Minibinder design against a Providencia heavy metal-binding domain-containing protein

Target sequence: MGLFSKEKKSYSATLDDIYTSPTIANARIIKNLGVIKVSVSDMISSYKNEGEYLMEEAIKLAKAKGGNAIVNFKYESGILQKNGSAWIAGYIIAYGDAVFIEYND

Starting binder: LPKMSKAEVIELAKEFARIILGVDNVEVDDISVEPLSKNIRRYRILIKSKDEDASKIFNFDAEVP

Predicted structure:
């Protein structure tokens, strides 16, 4: 244990705690705490860095519910235009299940 | 650009959040307004569901009415 732990996390969780599958190798899901959802939208702009925001915010929501991981993580994109408007909003939504896991030893 | 007041942009952001997140009740958690010019404002609005299980950023440029 040199100067500092490799597990320093400013958000209470890291991107390593997000899984696209319903199960986690070498871990058990102790609780399923429900669905969390995160979205970003913009009119006529790029979303290049928004994926990291979505993951960071998803982790915050999961931890607030008492979870330490997310499973079934997915994201989707689309457009939304208010009828009669001359502008279009692009959006990304990410969602998954907040869970509490324990690793098998 | 659409001509919209701050209040109108906030209501649009809430409407989009309800539709996209599929939730009935939302609140504005934070709002940032940047003047891009004398007549154009850039809004960044953080919206959260009252159940605290959903969150959305709404980015929008509007012309001052």
């Amino acid at each position: 244990m040199g100067l500092f732990s490799k597990e320093k996390k400013s958000y209470s969780a890291t991107l390593d705690d997000i899984y696209t599958s319903p199960t986690i190798a070498n871990a058990r899901i102790i609780k399923n705490l429900g669905v969390i959802k995160v979205s970003v939208s913009d009119m006529i702009s790029s979303y290049k860095n928004e994926g990291e925001y979505l993951m960071e915010e998803a982790i915050k929501l999961a931890k607030a519910k008492g979870g330490n991981a997310i499973v079934n993580f997915k994201y989707e994109s689309g457009i939304l235009q208010k009828n009669g408007s001359a502008w279009i909003a692009g959006y990304i939504i990410a969602y998954g299940d907040a869970v509490f896991i324990e690793y098998n030893d | 650009l659409p001509k919209m007041s701050k209040a109108e942009v906030i209501e649009l952001a809430k409407e989009f959040a309800r539709i996209i997140l599929g939730v009935d009740n939302v609140e504005v958690d934070d709002i940032s307004v940047e003047p891009l010019s004398k007549n154009i404002r850039r809004y960044r609005i953080l919206i959260k569901s009252k159940d605290e299980d959903a969150s959305k950023i709404f980015n929008f440029d509007a012309e001052v009415p």

The site on this Providencia protein centred on an exposed strand edge, target K37 to S41, with which binder strand 3 paired. On one side lay a target helix bearing Y53, E57, L61 and K65. On the other, binder helix 1 covered the hydrophobic target residues L80, W87 and Y91. All structures and outcomes here are predictions, with no affinity measurements behind them. Each trial made replacements in the binder's parent sequence, the best so far, and was compared with it.

1. P2D/E15Q/S55T ranked far worse. No reliable binding pose emerged. Binder P2 had rested on target M43 and W87, binder E15 had formed a salt bridge with target K82, and binder S55 had hydrogen-bonded to target E57. Putting a charge beside hydrophobic residues and neutralizing the bridge were both plausible costs.

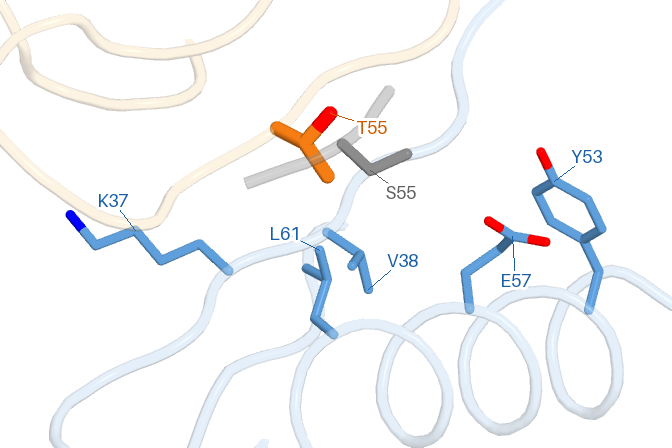
S55T near target K37, V38 and E57, with the old side chain gray, the new one orange and target residues blue. These views use one predicted model apiece and draw its polar contacts as dashes; the text follows the consensus of the predictions, so the two can differ.

2. L21E/D53Y/N59A also ranked far worse, leaving the binder's placement uncertain. Binder L21 and D53 had made backbone hydrogen bonds to target K37, and binder N59 to target S41. Such bonds do not need a particular side chain, so their presence did little to explain the result.

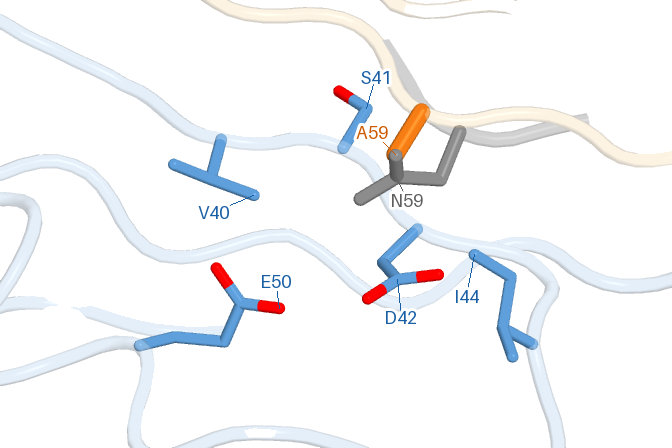
N59A near target S41, D42 and I44.

3. With F16W/I57W/N59K, the modelled interface deteriorated sharply. Binder F16 had nestled against target L80, W87 and A89, and binder I57 against target Y53. Tryptophan may have been too large for either space, although the model settled on no pose that could show this.

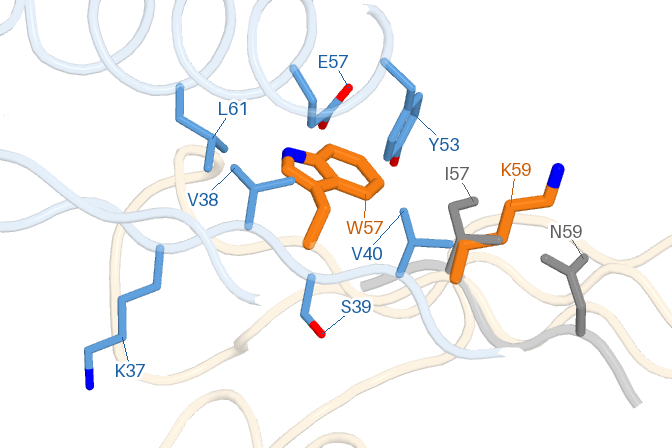
N59K and I57W, laid onto the parent's pose, near target S39, V40 and Y53.

4. L12N/D53E/N59R ranked much worse. Binder R59 gained a salt bridge to target D42 and a backbone bond to target M43, while binder E53 reached target K65. Binder N12 hydrogen-bonded to target K82 but set a polar amide against target W87, where leucine had been. That may have outweighed the gains, as may binder I20 losing target I93.

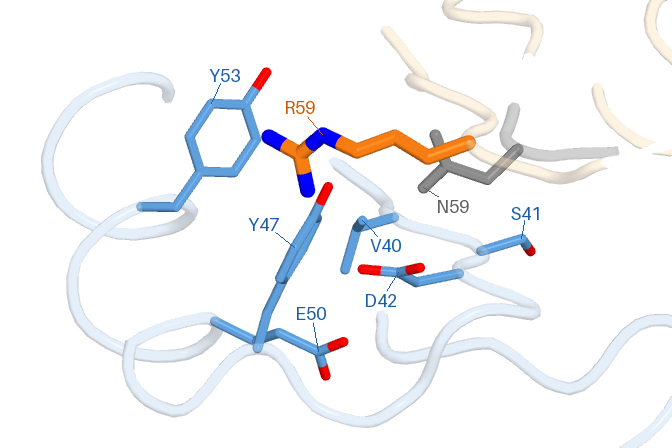
N59R near target S41, D42 and E50.

5. K48R/D53A/S55V ranked better and became the parent sequence. Binder A53 and V55 preserved the strand pairing and added packing, A53 on target I36 and K65, V55 on target V38 and L61. Small nonpolar side chains probably suited this junction of strand and helix, even without serine's hydrogen bond to target E57. Binder E52 also gained a salt bridge to target K37, while binder R48 only grazed target L61.

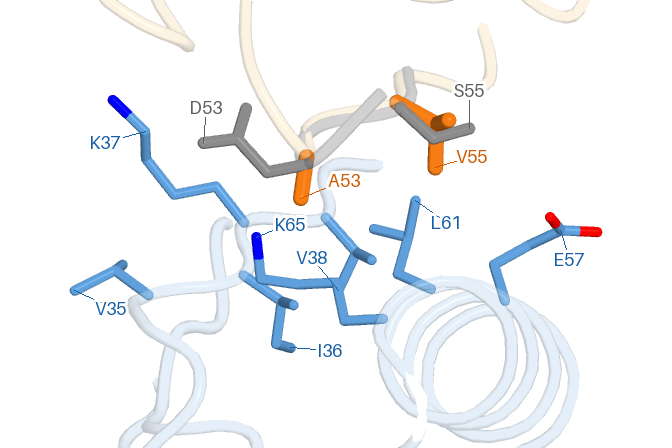
S55V and D53A near target I36, V38, L61 and K65.

6. The modelled interface deteriorated greatly with R42S/A53F/V55H. The binder shifted: its H55 left target V38 and L61 for target S39 to S41, and binder A54 took over backbone bonding to target K37. Binder S42 made no lasting contact. The rings at binder 53 and 55 may have been too bulky for the original strand alignment.

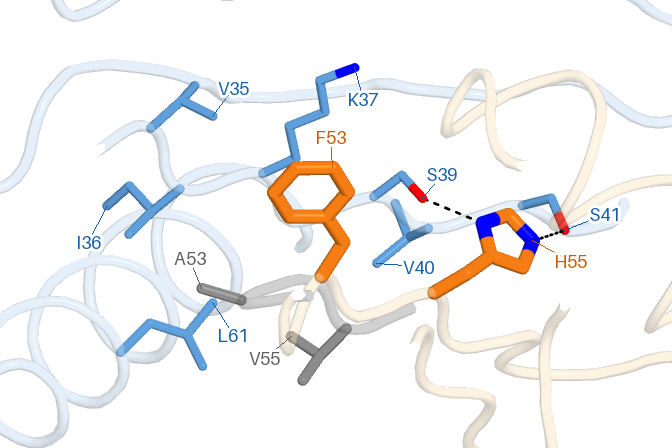
V55H and A53F near target I36, K37, S39 and S41.

7. A53F/N59K/F60I ranked worse. Binder K59 formed a salt bridge with target D42, and binder I60 touched target M43 and W87. Binder F53, however, traded target I36 for G34, binder V55 lost target V38, and binder E52 lost its bridge to target K37. Phenylalanine may have disturbed this end of the pairing.

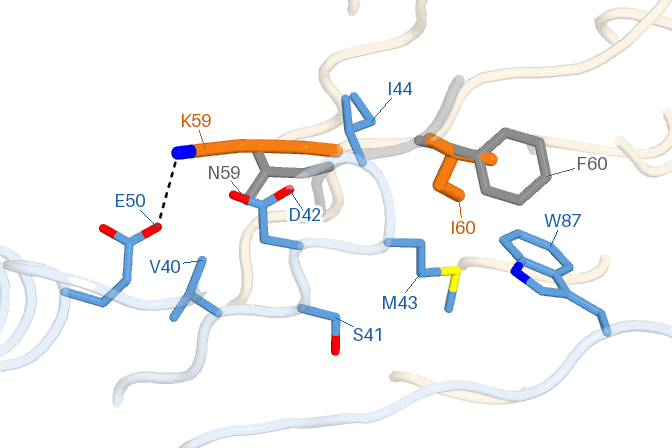
N59K and F60I near target D42, M43 and W87.

8. P2L/I57L/N59K improved the modelled interface, and all were carried forward. Binder L2 covered target A86 as well as W87, and binder L57 stayed on target Y53, though it left V40. Binder K59 added a salt bridge to target D42, a hydrogen bond to S46, a backbone bond to M43 and packing on I44. Lysine's length and charge seemed suited to this acidic spot, but they had not rescued trials 3 or 7, and the gain could not be assigned to lysine alone.

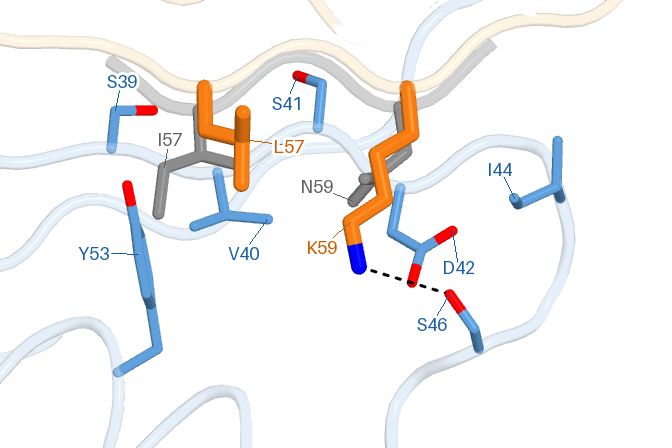
N59K and I57L near target D42, I44, S46 and Y53.

9. F16H/I31M/K56Q ranked about level with the parent sequence, which was retained. Binder H16 kept its packing on target L80 and W87, gave up K82 and A89, and hydrogen-bonded to S41. Binder Q56 lost lysine's bond to that same serine while keeping target S39, so the changes may have cancelled. Binder 31 had no persistent target contact as either residue.

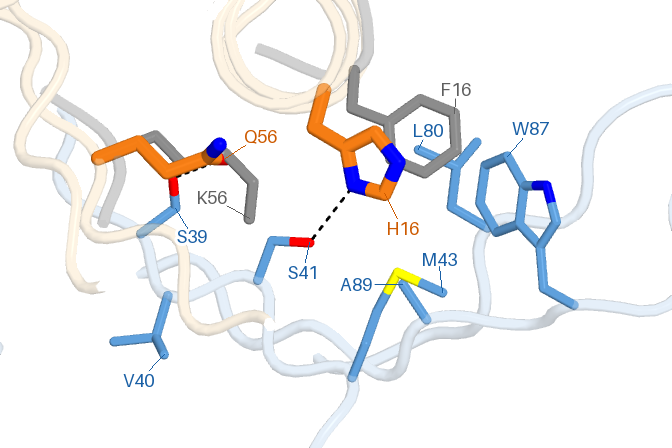
F16H and K56Q near target S39, S41, L80 and W87.

10. L12V/F16V/L21G ranked far worse. All shrank side chains in binder helix 1. Binder V12 still reached target W87, but binder V16 lost target K82 and A89, and binder G21 lost the backbone bond to target K37. Binder A53 also lost its packing. Reduced hydrophobic bulk, together with glycine's flexibility, may have loosened the helix.

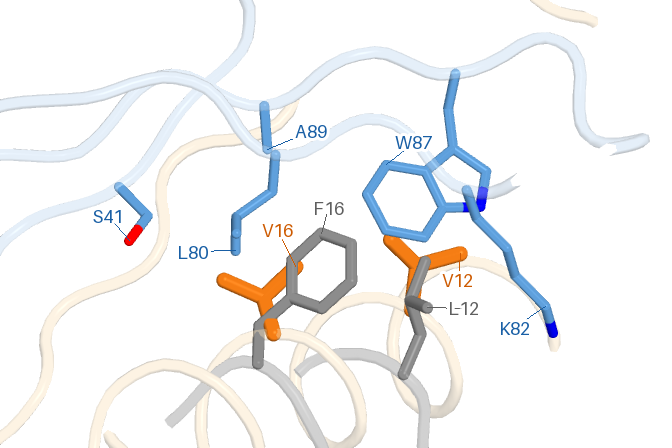
F16V and L12V near target L80, W87 and A89.

11. Under F16H/I31M/F60M, the modelled interface deteriorated. Binder H16 lay on target L80 and W87 without the S41 hydrogen bond seen in trial 9, and binder M60 contacted target M43 instead of W87. Binder M31 remained uninvolved. Histidine may have paid for partial burial without finding a polar partner.

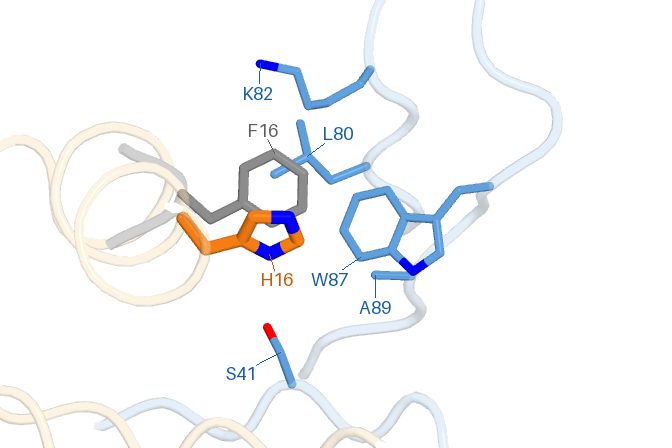
F16H near target S41, L80 and W87.

12. V23W/R44Y/K59L ranked far worse and yielded no dependable pose. Binder V23 and R44 had only brushed target K37 and Y53, respectively, and both became large aromatics. Leucine at binder 59 could supply neither the salt bridge to target D42 nor the hydrogen bond to target S46. Any of these changes could have contributed.

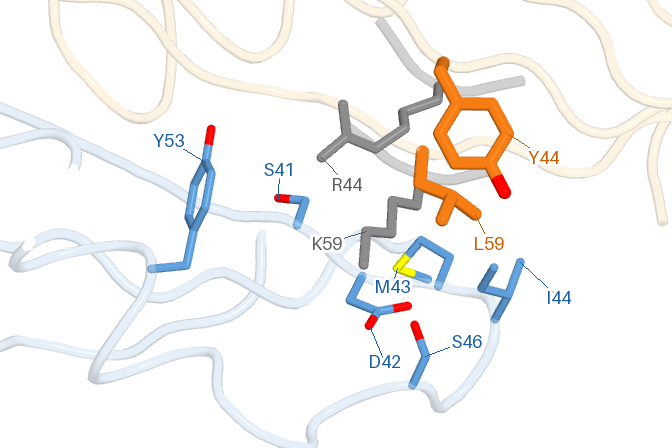
K59L and R44Y, laid onto the parent's pose, near target D42, S46 and Y53.

13. A steep deterioration of the modelled interface followed E52Y/K56Q/K59L. Binder Q56 kept its hydrogen bonds to target S39 and S41, and binder L59 kept the backbone pairing. Gone were the salt bridges from binder 52 to target K37 and from binder 59 to target D42. Their loss suggested that charge pairing at the ends of the strand mattered.

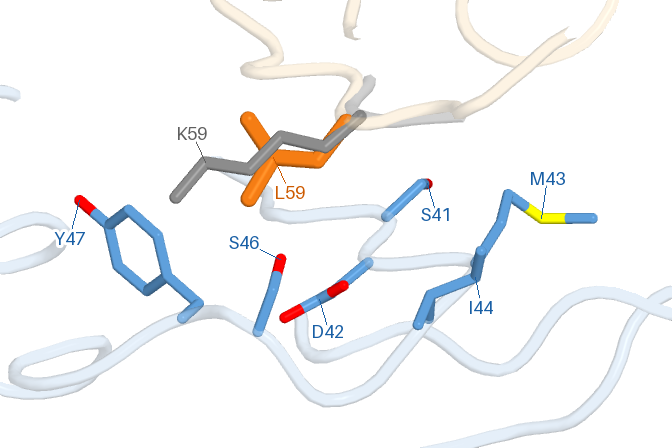
K59L near target D42, S46 and Y47.

14. A53Q/A54Q/D61I ranked far worse, with no well-defined complex. Binder A53 had fitted against target I36, L61 and K65, binder A54 had skimmed target K37 and L61, and binder D61 had touched target I44. Long polar glutamines may have crowded the start of strand 3, though the isoleucine could not be ruled out.

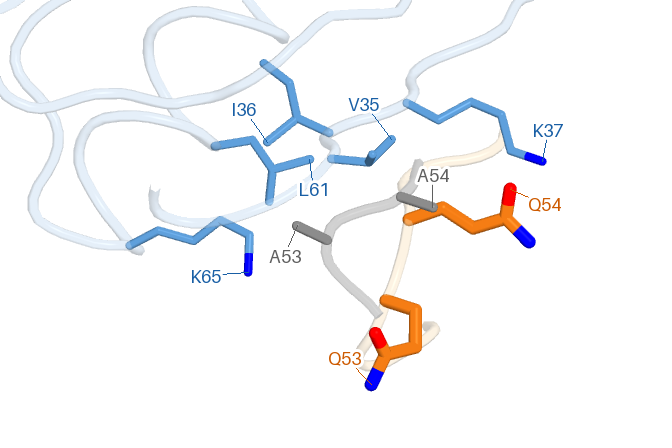
A53Q and A54Q near target I36, K37, L61 and K65.

15. F16H/K56Q/F60M ranked better and became the parent sequence. Binder H16 hydrogen-bonded to target S41 and packed on M43, L80 and W87. Binder Q56 held target S39, binder M60 and F58 met target M43, and binder L46 gained target Y53. Glutamine may have left the target's S41 free for histidine, although it did not release that serine in trial 13. Trials 9 and 11 each had part of this set, plus I31M, so the gain could reflect either the combination or keeping binder I31.

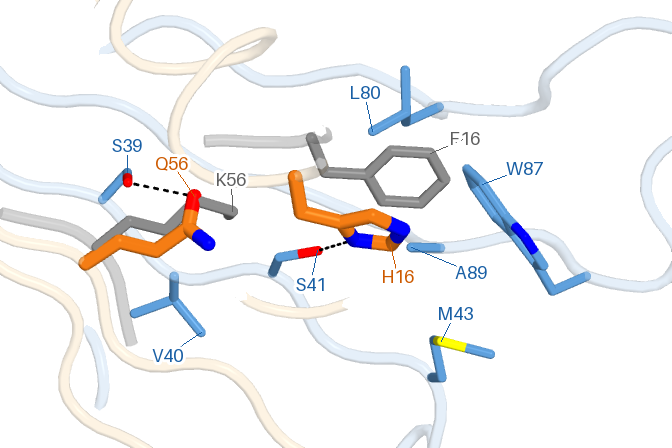
F16H and K56Q near target S39, S41, M43 and W87.

16. L2Y/A54W/L57H ranked much worse. Binder Y2 and W54 added hydrogen bonds to the target backbone at A86 and V35, respectively, and binder H57 stayed on target Y53. However, binder E52 lost its bridge to target K37, binder L21 its packing there, and binder L46 its contact with target Y53. The larger rings may have displaced more useful interactions than they made.

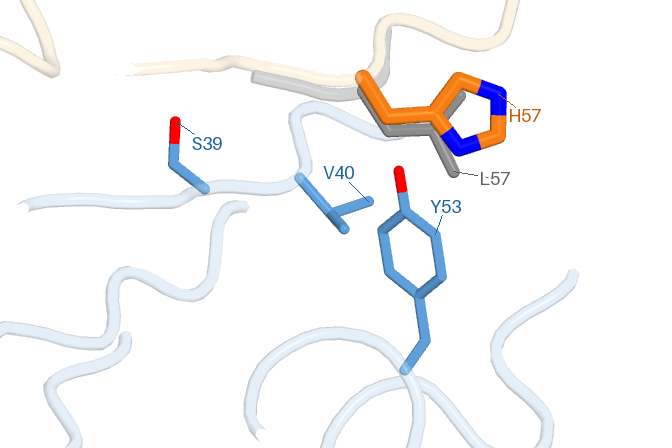
L57H near target S39, V40 and Y53.

The best design overall came from trial 15. It carried P2L/F16H/K48R/D53A/S55V/K56Q/I57L/N59K/F60M, ranked far better than the start and had a confidently predicted interface.

Final binder: LLKMSKAEVIELAKEHARIILGVDNVEVDDISVEPLSKNIRRYRILIRSKDEAAVQLFKMDAEVP

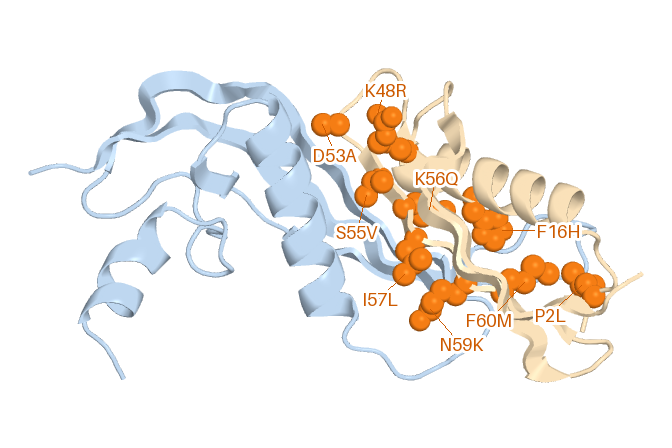
The final complex, with the target pale blue, the binder pale orange and side chains that differ from the start as orange spheres.

The predictions favored a binder strand paired with target K37 to M43 through the backbones of binder 53, 55, 57 and 59. Its side chains did best when compact and nonpolar along the target helix: alanine at binder 53 against target I36, L61 and K65, valine at 55 against target V38, and leucine at 57 against target Y53. Complementary charges flanked them, with binder E52 facing target K37 and binder K59 facing target D42 and E50.

Across the strand, the models favored hydrophobic cover for target M43, L80, W87 and Y91 from binder 2, 12, 19, 20, 58 and 60. Binder 16 suited a medium-sized ring, either phenylalanine or a histidine hydrogen-bonded to target S41, with Q56 alongside on target S39. The predictions disfavored designs with bulky residues at binder 53 to 55, without the flanking salt bridges, or with a pared-down helix 1. Since replacements always came in groups, these preferences remained inferences about combinations.